Side-chain substitutions in a minibinder against a response regulatory domain

The target is a response regulatory domain-containing protein from Acidobacteriota.

Target sequence: MKYVCFMAVLDAIDWDIHESNPASCRARIVPIAPRVLLADDQEEILLTIAAMLEEEFDIVGLAENGAQVLDLVFKRSPDVLVLDIFMPVMNGMETATSLRASGCPVKVLFLTVIEDSDFVQSAISMGALGYVLKPHLATDLIPAIRAVLQGRLYVSPCMHWS

Starting binder sequence: MLSEDDIKLLEVVEELKALRDELENYEKEGIKLSEDEINLFFFEAAYIVYKNPELYEKVSSEEGKKLIEEAEKIYKEIKKYFFSRRQ

Predicted starting complex, target first:
Amino acid sequence: MKYVCFMAVLDAIDWDIHESNPASCRARIVPIAPRVLLADDQEEILLTIAAMLEEEFDIVGLAENGAQVLDLVFKRSPDVLVLDIFMPVMNGMETATSLRASGCPVKVLFLTVIEDSDFVQSAISMGALGYVLKPHLATDLIPAIRAVLQGRLYVSPCMHWS
Amino acid sequence: MLSEDDIKLLEVVEELKALRDELENYEKEGIKLSEDEINLFFFEAAYIVYKNPELYEKVSSEEGKKLIEEAEKIYKEIKKYFFSRRQ
């Protein structure tokens, strides 16, 4: 069972990237491509982003709301979640909060239309490492995923948030 | 006589007022919101403003321009509650 986000985070197998315990969800087999889950309520956007990312990344799932994200994160153990904030059923902020509360190691990158730089701090405080504006996804999304995979904060360069 | 877009702008203003009033009521009642709850209120305000971005580009009426200014004012007031809680 790979219940990393809900059950075994505290007591169970090392699920961090240090390789100190190479078994389980990451046996000695090294993944070739980073595993990405995409979440957006617009299917056309999901398919467009998936096509853009497929040469470098393994797209392990597509979700249309936050409840599907929680299910797929459990089932697929992605390295990075590209998360739209404006989704039905459970929005992206609620989803990120739930993932953080469960101790899930997935790295969260928001993809959003919210241009208010003051909102970036809210996103970071809820556990996000990335904040990419949807109008700039063609230039910013891949660099953002690479930065987030390395544990580095990425905010779309057009934001004046410092 | 309000256009359809002016009516949508009025709805934005009224939704922001309702959210601001709710925040002010929590403060008046002494109810402490967690950081996550404050962030979700800020998100709700941002959703009200940003869910129809094309609405702001099409406005040419005097009434519509005043509604946009009022929405901006209320949005900033809501952000003031957020920033005051981070101290």
């Amino acid at each position: 069972m790979k219940y990393v986000c809900f059950m075994a985070v505290l007591d169970a197998i090392d699920w961090d990237i240090h390789e100190s315990n190479p078994a389980s969800c990451r046996a000695r087999i090294v993944p070739i491509a980073p595993r990405v889950l995409l979440a957006d309520d617009q299917e056309e956007i999901l398919l467009t982003i998936a096509a853009m990312l497929e040469e470098e990344f393994d797209i392990v799932g597509l979700a249309e709301n936050g409840a599907q994200v929680l299910d797929l994160v459990f089932k697929r153990s992605p390295d990075v979640l590209v998360l739209d904030i404006f989704m039905p059923v459970m929005n992206g902020m609620e989803t990120a909060t739930s993932l953080r509360a469960s101790g899930c190691p997935v790295k969260v990158l928001f993809l959003t239309v919210i241009e208010d730089s003051d909102f970036v701090q809210s996103a970071i405080s809820m556990g996000a490492l990335g904040y990419v504006l949807k109008p700039h996804l063609a230039t910013d999304l891949i660099p953002a995923i690479r930065a987030v995979l390395q544990g580095r904060l990425y905010v779309s360069p057009c934001m004046h948030w410092s | 006589m309000l256009s359809e877009d002016d009516i949508k702008l009025l709805e934005v203003v009224e939704e922001l007022k309702a959210l601001r009033d709710e925040l002010e009521n929590y403060e008046k009642e002494g109810i402490k919101l967690s950081e996550d709850e404050i962030n979700l209120f800020f998100f709700e305000a941002a959703y009200i403003v940003y869910k129809n971005p094309e609405l702001y580009e099409k406005v040419s009426s005097e009434e519509g321009k005043k509604l946009i200014e009022e929405a901006e004012k209320i949005y900033k007031e809501i952000k003031k509650y957020f920033f005051s809680r981070r101290q």

The structures and binding effects described here, however plausible, were computed and not measured.

1. The first candidate, D36E/L40K, underperformed the starting binder in silico. On binder helix 2, D36 had formed a salt bridge with target R100 and touched T97, while L40 lay against target M93, E94 and M126. The variant could not be placed reliably. Glutamate kept the negative charge, so a lysine beside the target's methionines was a plausible culprit, but neither substitution was tested alone.

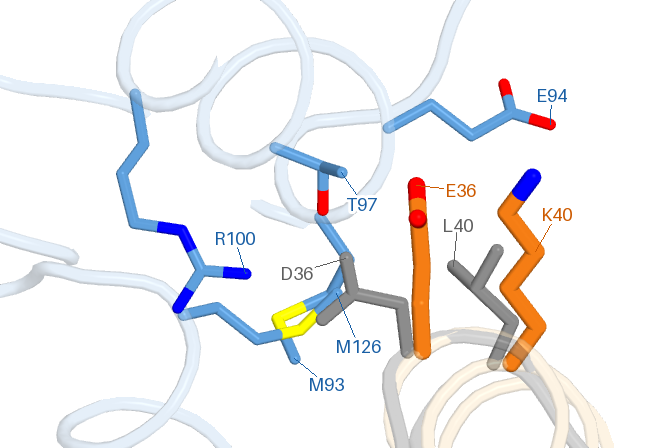
L40K and D36E laid onto the earlier pose near target M93, E94, T97, R100 and M126, with old side chains gray, new ones orange and target residues blue. These views use one predicted model apiece and draw its polar contacts as dashes; a bond that most other predictions lack is treated as absent in the text.

2. For N39T/Y50L, the predicted effect was strongly negative. On binder helix 2, N39 had hydrogen-bonded to target S122 and S125, and Y50 had rested on target F86 and I114. No dependable binding geometry emerged. Threonine may have been too short to reach the serines, and leucine may have covered the nonpolar patch less well than a ring.

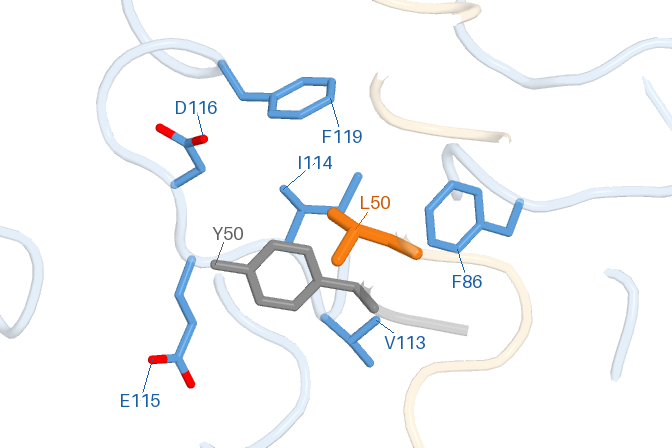
Y50L beside target F86, I114, E115 and D116.

3. D36Y/F83L was predicted to destabilize the complex, so the starting binder remained the best design so far. Tyrosine removed the charge that had paired binder D36 with target R100, and leucine replaced a helix 4 ring that had leaned on target D118. With the variant's position uncertain, either loss could have been responsible.

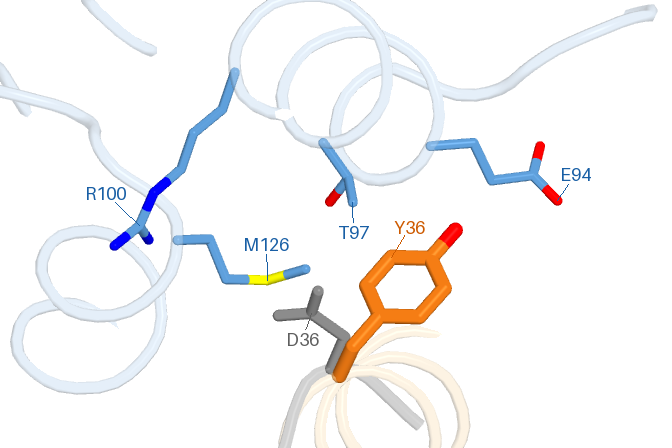
D36Y near target E94, T97, R100 and M126.

4. L40M/F43Y outperformed the starting binder in silico and became the best design so far. On binder helix 2, Y43 met the same target residues as the phenylalanine had: I85, F86, N91, M93 and F119. Binder M40 stayed against target M93 and E94 but no longer reached M126. Both substitutions preserved chemistry suited to this largely nonpolar surface, although the contacts did not explain the gain.

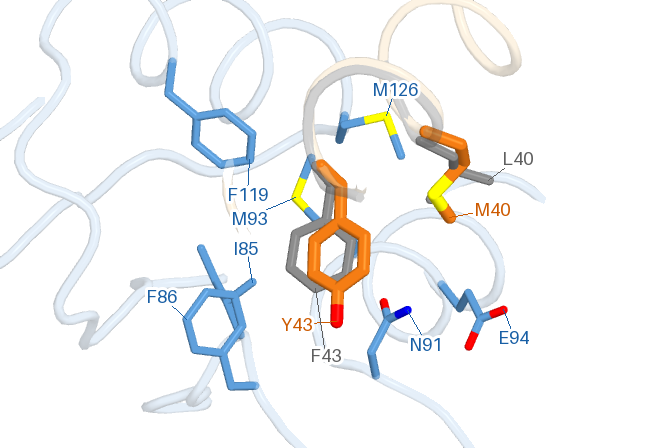
F43Y and L40M among target I85, F86, N91, M93, E94, F119 and M126.

5. D36W/N39H/Y43T/A46M was predicted to destabilize the complex greatly and was discarded. These helix 2 substitutions removed the binder's charge facing target R100, its amide at target S122 and S125, and its ring against target I85 and F86. They also put a long side chain where binder A46 had fitted against target I114 and F119. No trustworthy pose remained, and the causes could not be separated.

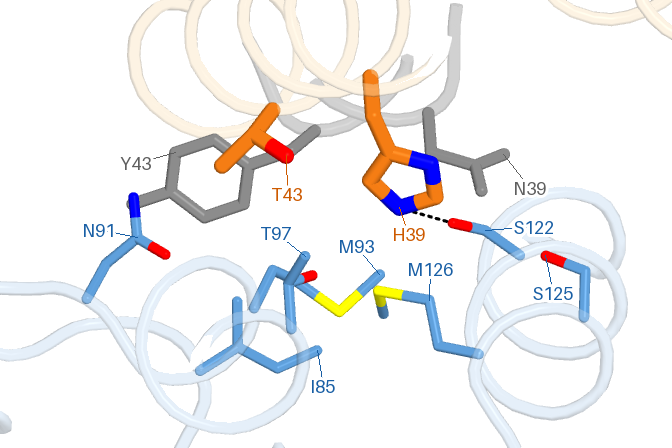
Y43T and N39H with target I85, N91, M93, S122 and S125.

6. With E35L/F42Y/F82Y/R85N, the predicted effect was positive, and all four substitutions were carried forward. On binder helix 2, Y42 kept the old ring's contacts with target D118 and F119, reached S122, and hydrogen-bonded to D116 and the F119 backbone. On helix 4, Y82 newly met target S122. Binder position 35 still only grazed target S125, and position 85 remained without a steady partner. Elsewhere, binder F83 gained contact with target Q121, while binder R86 lost a hydrogen bond to target S122. The tyrosines offered a plausible explanation, but the gain belonged to the group.

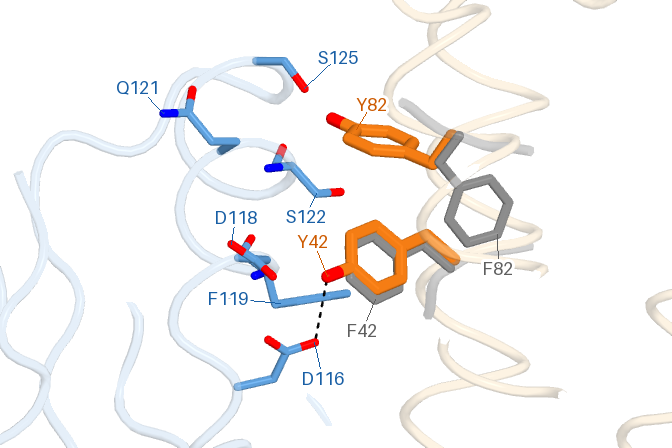
F42Y and F82Y beside target D116, D118, F119, Q121 and S122.

7. I38L/K66E was predicted to stabilize the complex, giving a new best design so far. Neither binder position, 38 on helix 2 or 66 on helix 4, held a lasting contact with the target before or after. The contacts therefore did not explain the result; an indirect effect through helix packing or overall charge was possible.

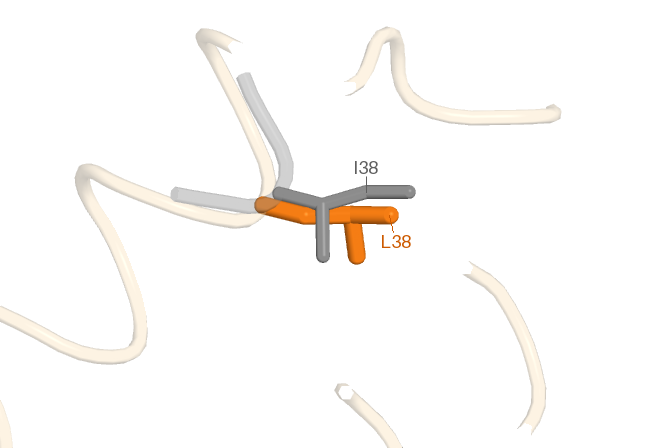
I38L on the binder, with no target residue close enough to be drawn.

8. Y43K/K79L underperformed the best design so far by a wide margin in silico. Binder Y43 had nestled among target I85, F86, N91 and M93, while K79 on helix 4 had formed salt bridges with target D116 and D118. The variant found no reliable placement. It probably mismatched both sites, offering a charge to the nonpolar patch and a hydrocarbon to the acidic one.

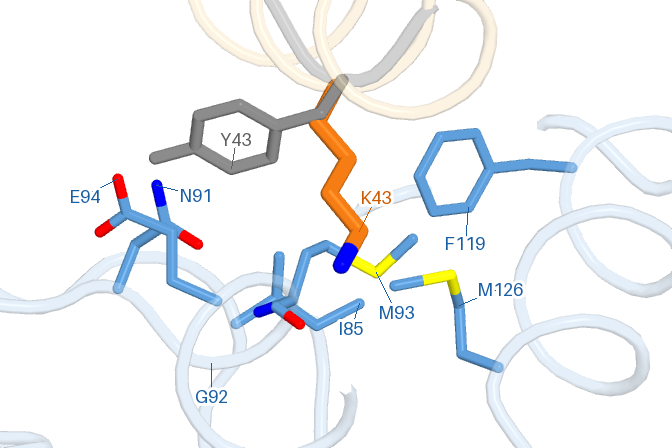
Y43K laid onto the earlier pose near target I85, N91, M93 and F119.

9. The predicted effect of D36E/M40Y/Y75H/Y82M was strongly negative. Binder D36 had paired with target R100, M40 had touched target E94, Y75 on helix 4 had hydrogen-bonded to target D116, and Y82 had met target S122. The new arrangement was unresolved. Crowding at position 40 or the shorter reach of histidine at 75 might have contributed.

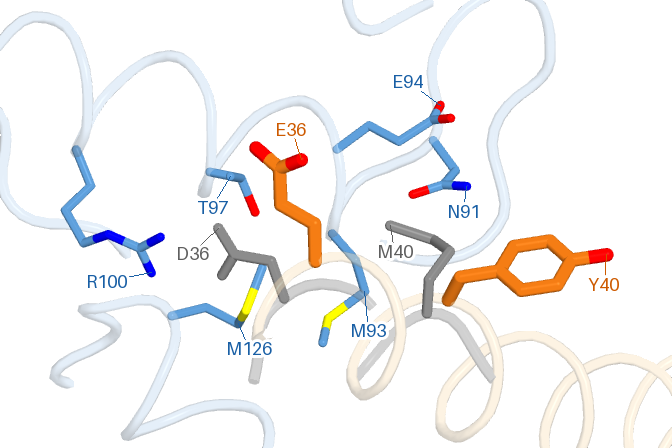
M40Y and D36E laid onto the earlier pose near target M93, E94, T97 and R100.

10. Y47L/R86L underperformed in silico and was not kept. On binder helix 2, leucine still touched target F86, as Y47 had, though it could not offer contact between aromatic rings. Binder R86, in the terminal loop, had hydrogen-bonded to target Q121 in the best design so far, whereas L86 found no regular partner. Either the missing ring or the missing bond could have accounted for the decline.

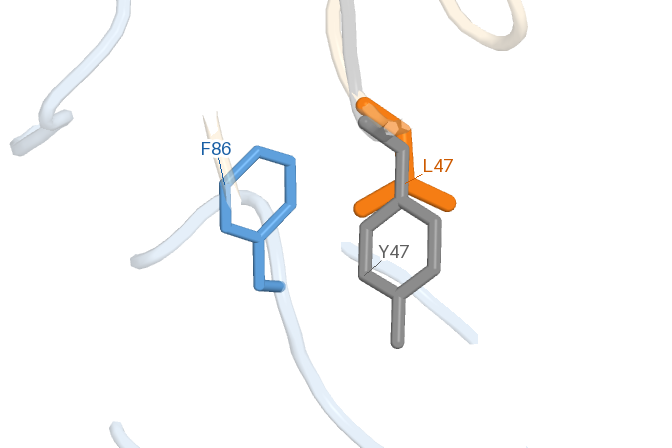
Y47L next to target F86.

11. K79L/F83W was predicted to destabilize the complex severely. Leucine could not reproduce the salt bridges from binder K79 to target D116 and D118, and tryptophan enlarged the binder ring that had lain against target D118 and Q121. The modelled placement was unreliable. As in candidate 8, a large loss accompanied K79L, suggesting that the charge mattered, though it was not isolated in either case.

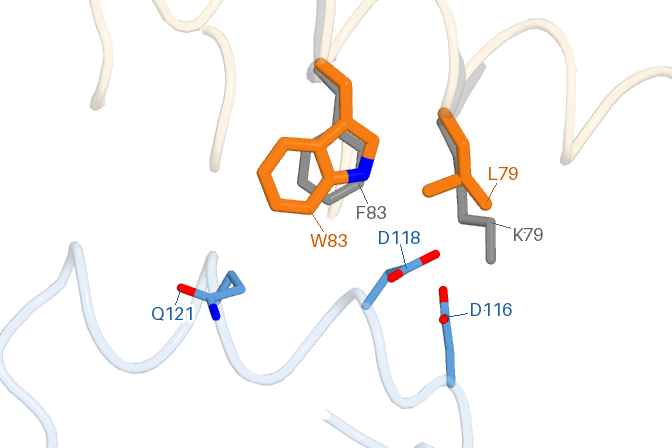
K79L and F83W facing target D116, D118 and Q121.

12. N39R/Y42N/Y43W/Y82Q greatly underperformed in silico. The binder gave up the N39 amide that had bonded to target S122 and S125, along with the rings of Y42, against target F119, and Y82, against target S122. Position 43 stayed aromatic but became bulkier. No convincing complex was obtained, perhaps because the face was now overfilled in some places and hollow in others.

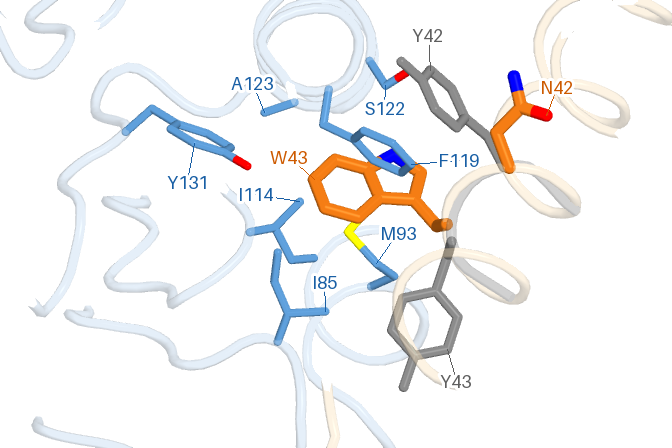
Y43W and Y42N among target I85, M93, I114, F119 and S122.

13. For A46V/K79N, the predicted effect was large and negative. The methyl group of binder A46 had sat against target I114 and F119, and neutral asparagine could not replace the K79 salt bridges to target D116 and D118. The pose was too uncertain to show whether valine crowded its neighbors, but loss of the positive charge fitted the pattern of candidates 8 and 11.

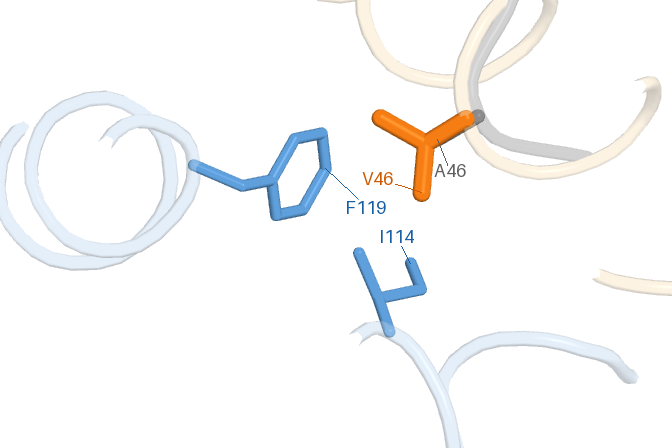
A46V laid onto the earlier pose beside target I114 and F119.

14. Y42W/K79Y was predicted to destabilize the complex greatly. Tryptophan lacked the hydroxyl of binder Y42, which had bonded to target D116 and the F119 backbone. Tyrosine at 79 could donate a hydrogen bond but brought no charge to target D116 and D118. The variant had no well-defined binding mode, suggesting that aromatic bulk did not compensate for these polar interactions.

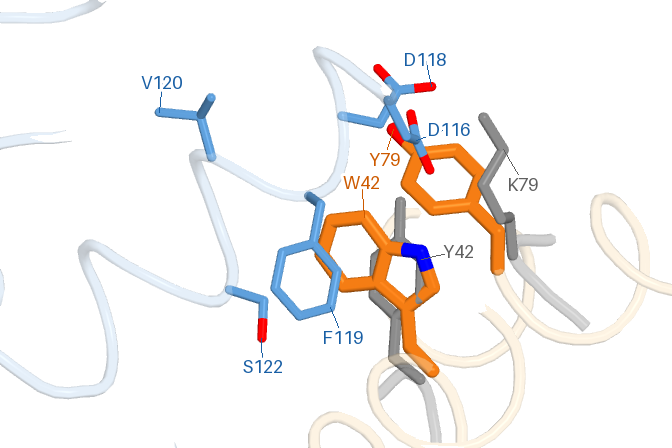
Y42W and K79Y laid onto the earlier pose near target D116, D118, F119 and S122.

15. M40L/F83I had a negative predicted effect. Binder M40 had rested on target E94, whereas the restored leucine only brushed target N91, and I83 lost the ring's contacts with target D118 and Q121. New contacts from binder N39 to target S122 and from binder Y43 to target F119 did not make up the difference. The shorter, branched side chains may have lacked the reach in this design.

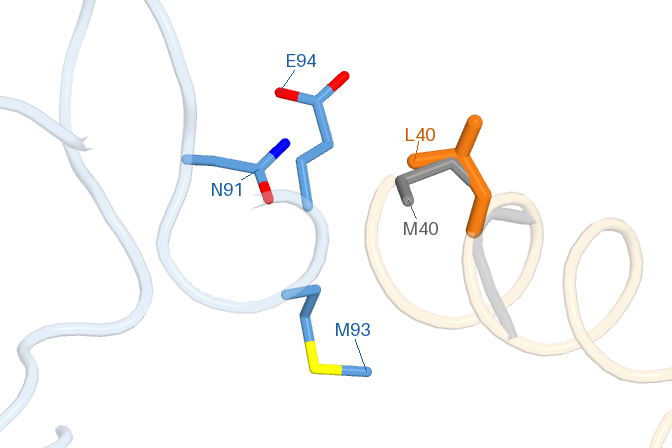
M40L near target N91, M93 and E94.

16. In silico, M40I/Y42R/Y43E/R86K underperformed badly. Binder R42 hydrogen-bonded to target S122 and the D118 backbone, binder E43 bonded to target N91, and both touched target F119. However, the former tyrosines' contacts with target D116, I85, F86 and M93 were gone, and binder I40 and K86 held no steady contact. The binder shifted, gaining a bond from Y50 to the target E115 backbone but losing the D36 salt bridge and the N39 hydrogen bonds. New polar bonds apparently could not replace the original fit.

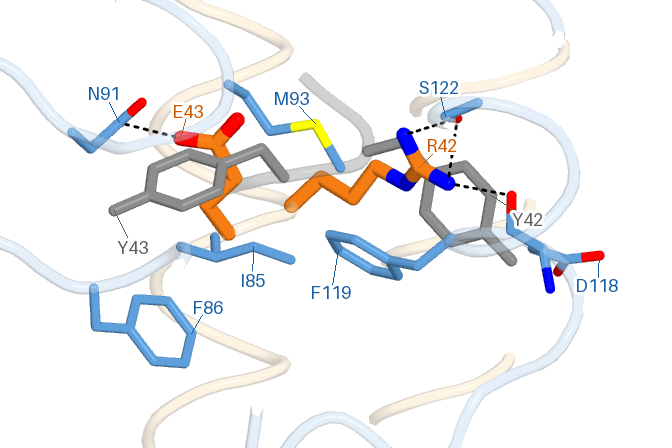
Y42R and Y43E among target I85, F86, N91, D118, F119 and S122.

17. The predicted effect of Y42L/Y75A was strongly negative. Binder L42 retained only the contact with target F119, and A75 no longer engaged the target, so neither position hydrogen-bonded to target D116. Binder Y50 also lost its hold on target E115 and D116, although binder L35 settled against target S125. The result suggested that the tyrosines surrounding target D116 were important as a group.

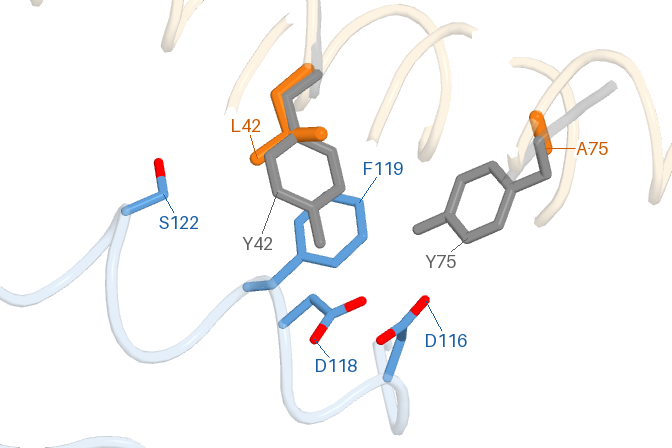
Y42L and Y75A beside target D116, D118, F119 and S122.

18. Y42F/Y43F/A46I/Y81F underperformed the best design so far in silico. Binder F42 still lay against target D118, F119 and S122 but made no hydrogen bonds. Binder F43 kept its neighbors and added target F119, I46 met the same residues as alanine had, and position 81 stayed off the interface. Binder L35 and N39 gained packing against target S125 and S122, respectively, while Y50 lost packing against target E115 and D116, as did K79 against D116. Retaining the rings may have limited the damage, with the missing hydroxyl at 42 one likely cost.

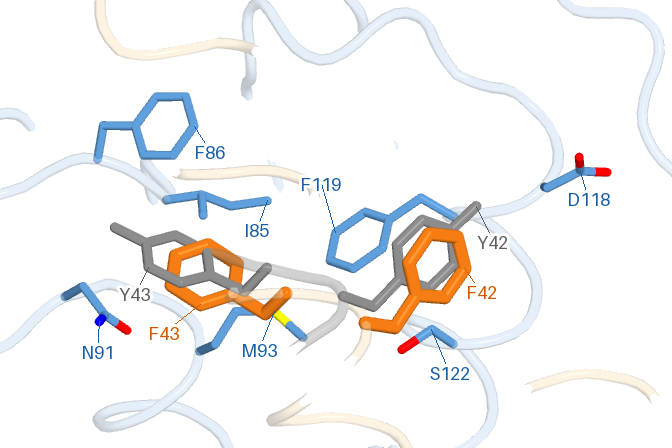
Y43F and Y42F with target I85, F86, N91, M93, D118, F119 and S122.

The best design overall was candidate 7, which carried E35L/I38L/L40M/F42Y/F43Y/K66E/F82Y/R85N. It far outperformed the starting binder in silico, and its interface was modelled with confidence.

Final binder sequence: MLSEDDIKLLEVVEELKALRDELENYEKEGIKLSLDELNMFYYEAAYIVYKNPELYEKVSSEEGKELIEEAEKIYKEIKKYYFSNRQ

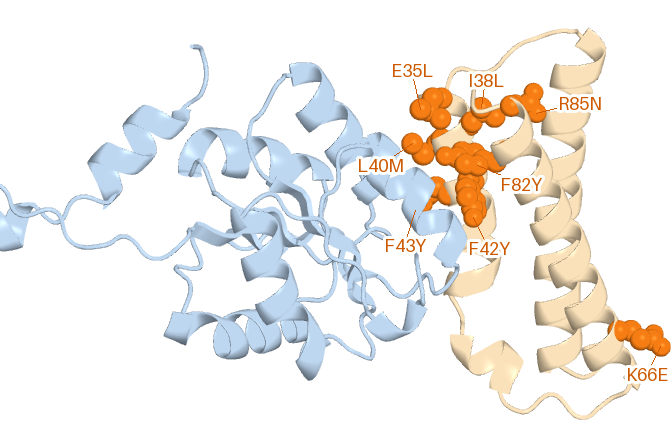
The whole final complex, with the target pale blue, the binder pale orange and side chains that differ from the start shown as orange spheres.

The predictions favored a binder that matched two kinds of target surface, although every preference was inferred from combined substitutions. For the largely nonpolar patch of target I85, F86, M93, I114 and F119, they favored aromatic rings at binder positions 43, 47 and 50 and a small alanine at 46. For acidic target D116 and D118, they favored a positive charge at binder 79 and hydrogen-bonding tyrosines at 42, 50 and 75.

Around this center, the favored binder had aspartate at 36 for target R100, asparagine at 39 for target S122 and S125, and flexible methionine at 40 against target E94. Rings at binder 82 and 83 covered target S122, D118 and Q121, and arginine at 86 hydrogen-bonded to target Q121. The predictions argued against neutralizing binder K79, placing charged or small residues at 42 or 43, enlarging those rings to tryptophan, or trading interface aromatics for aliphatic side chains.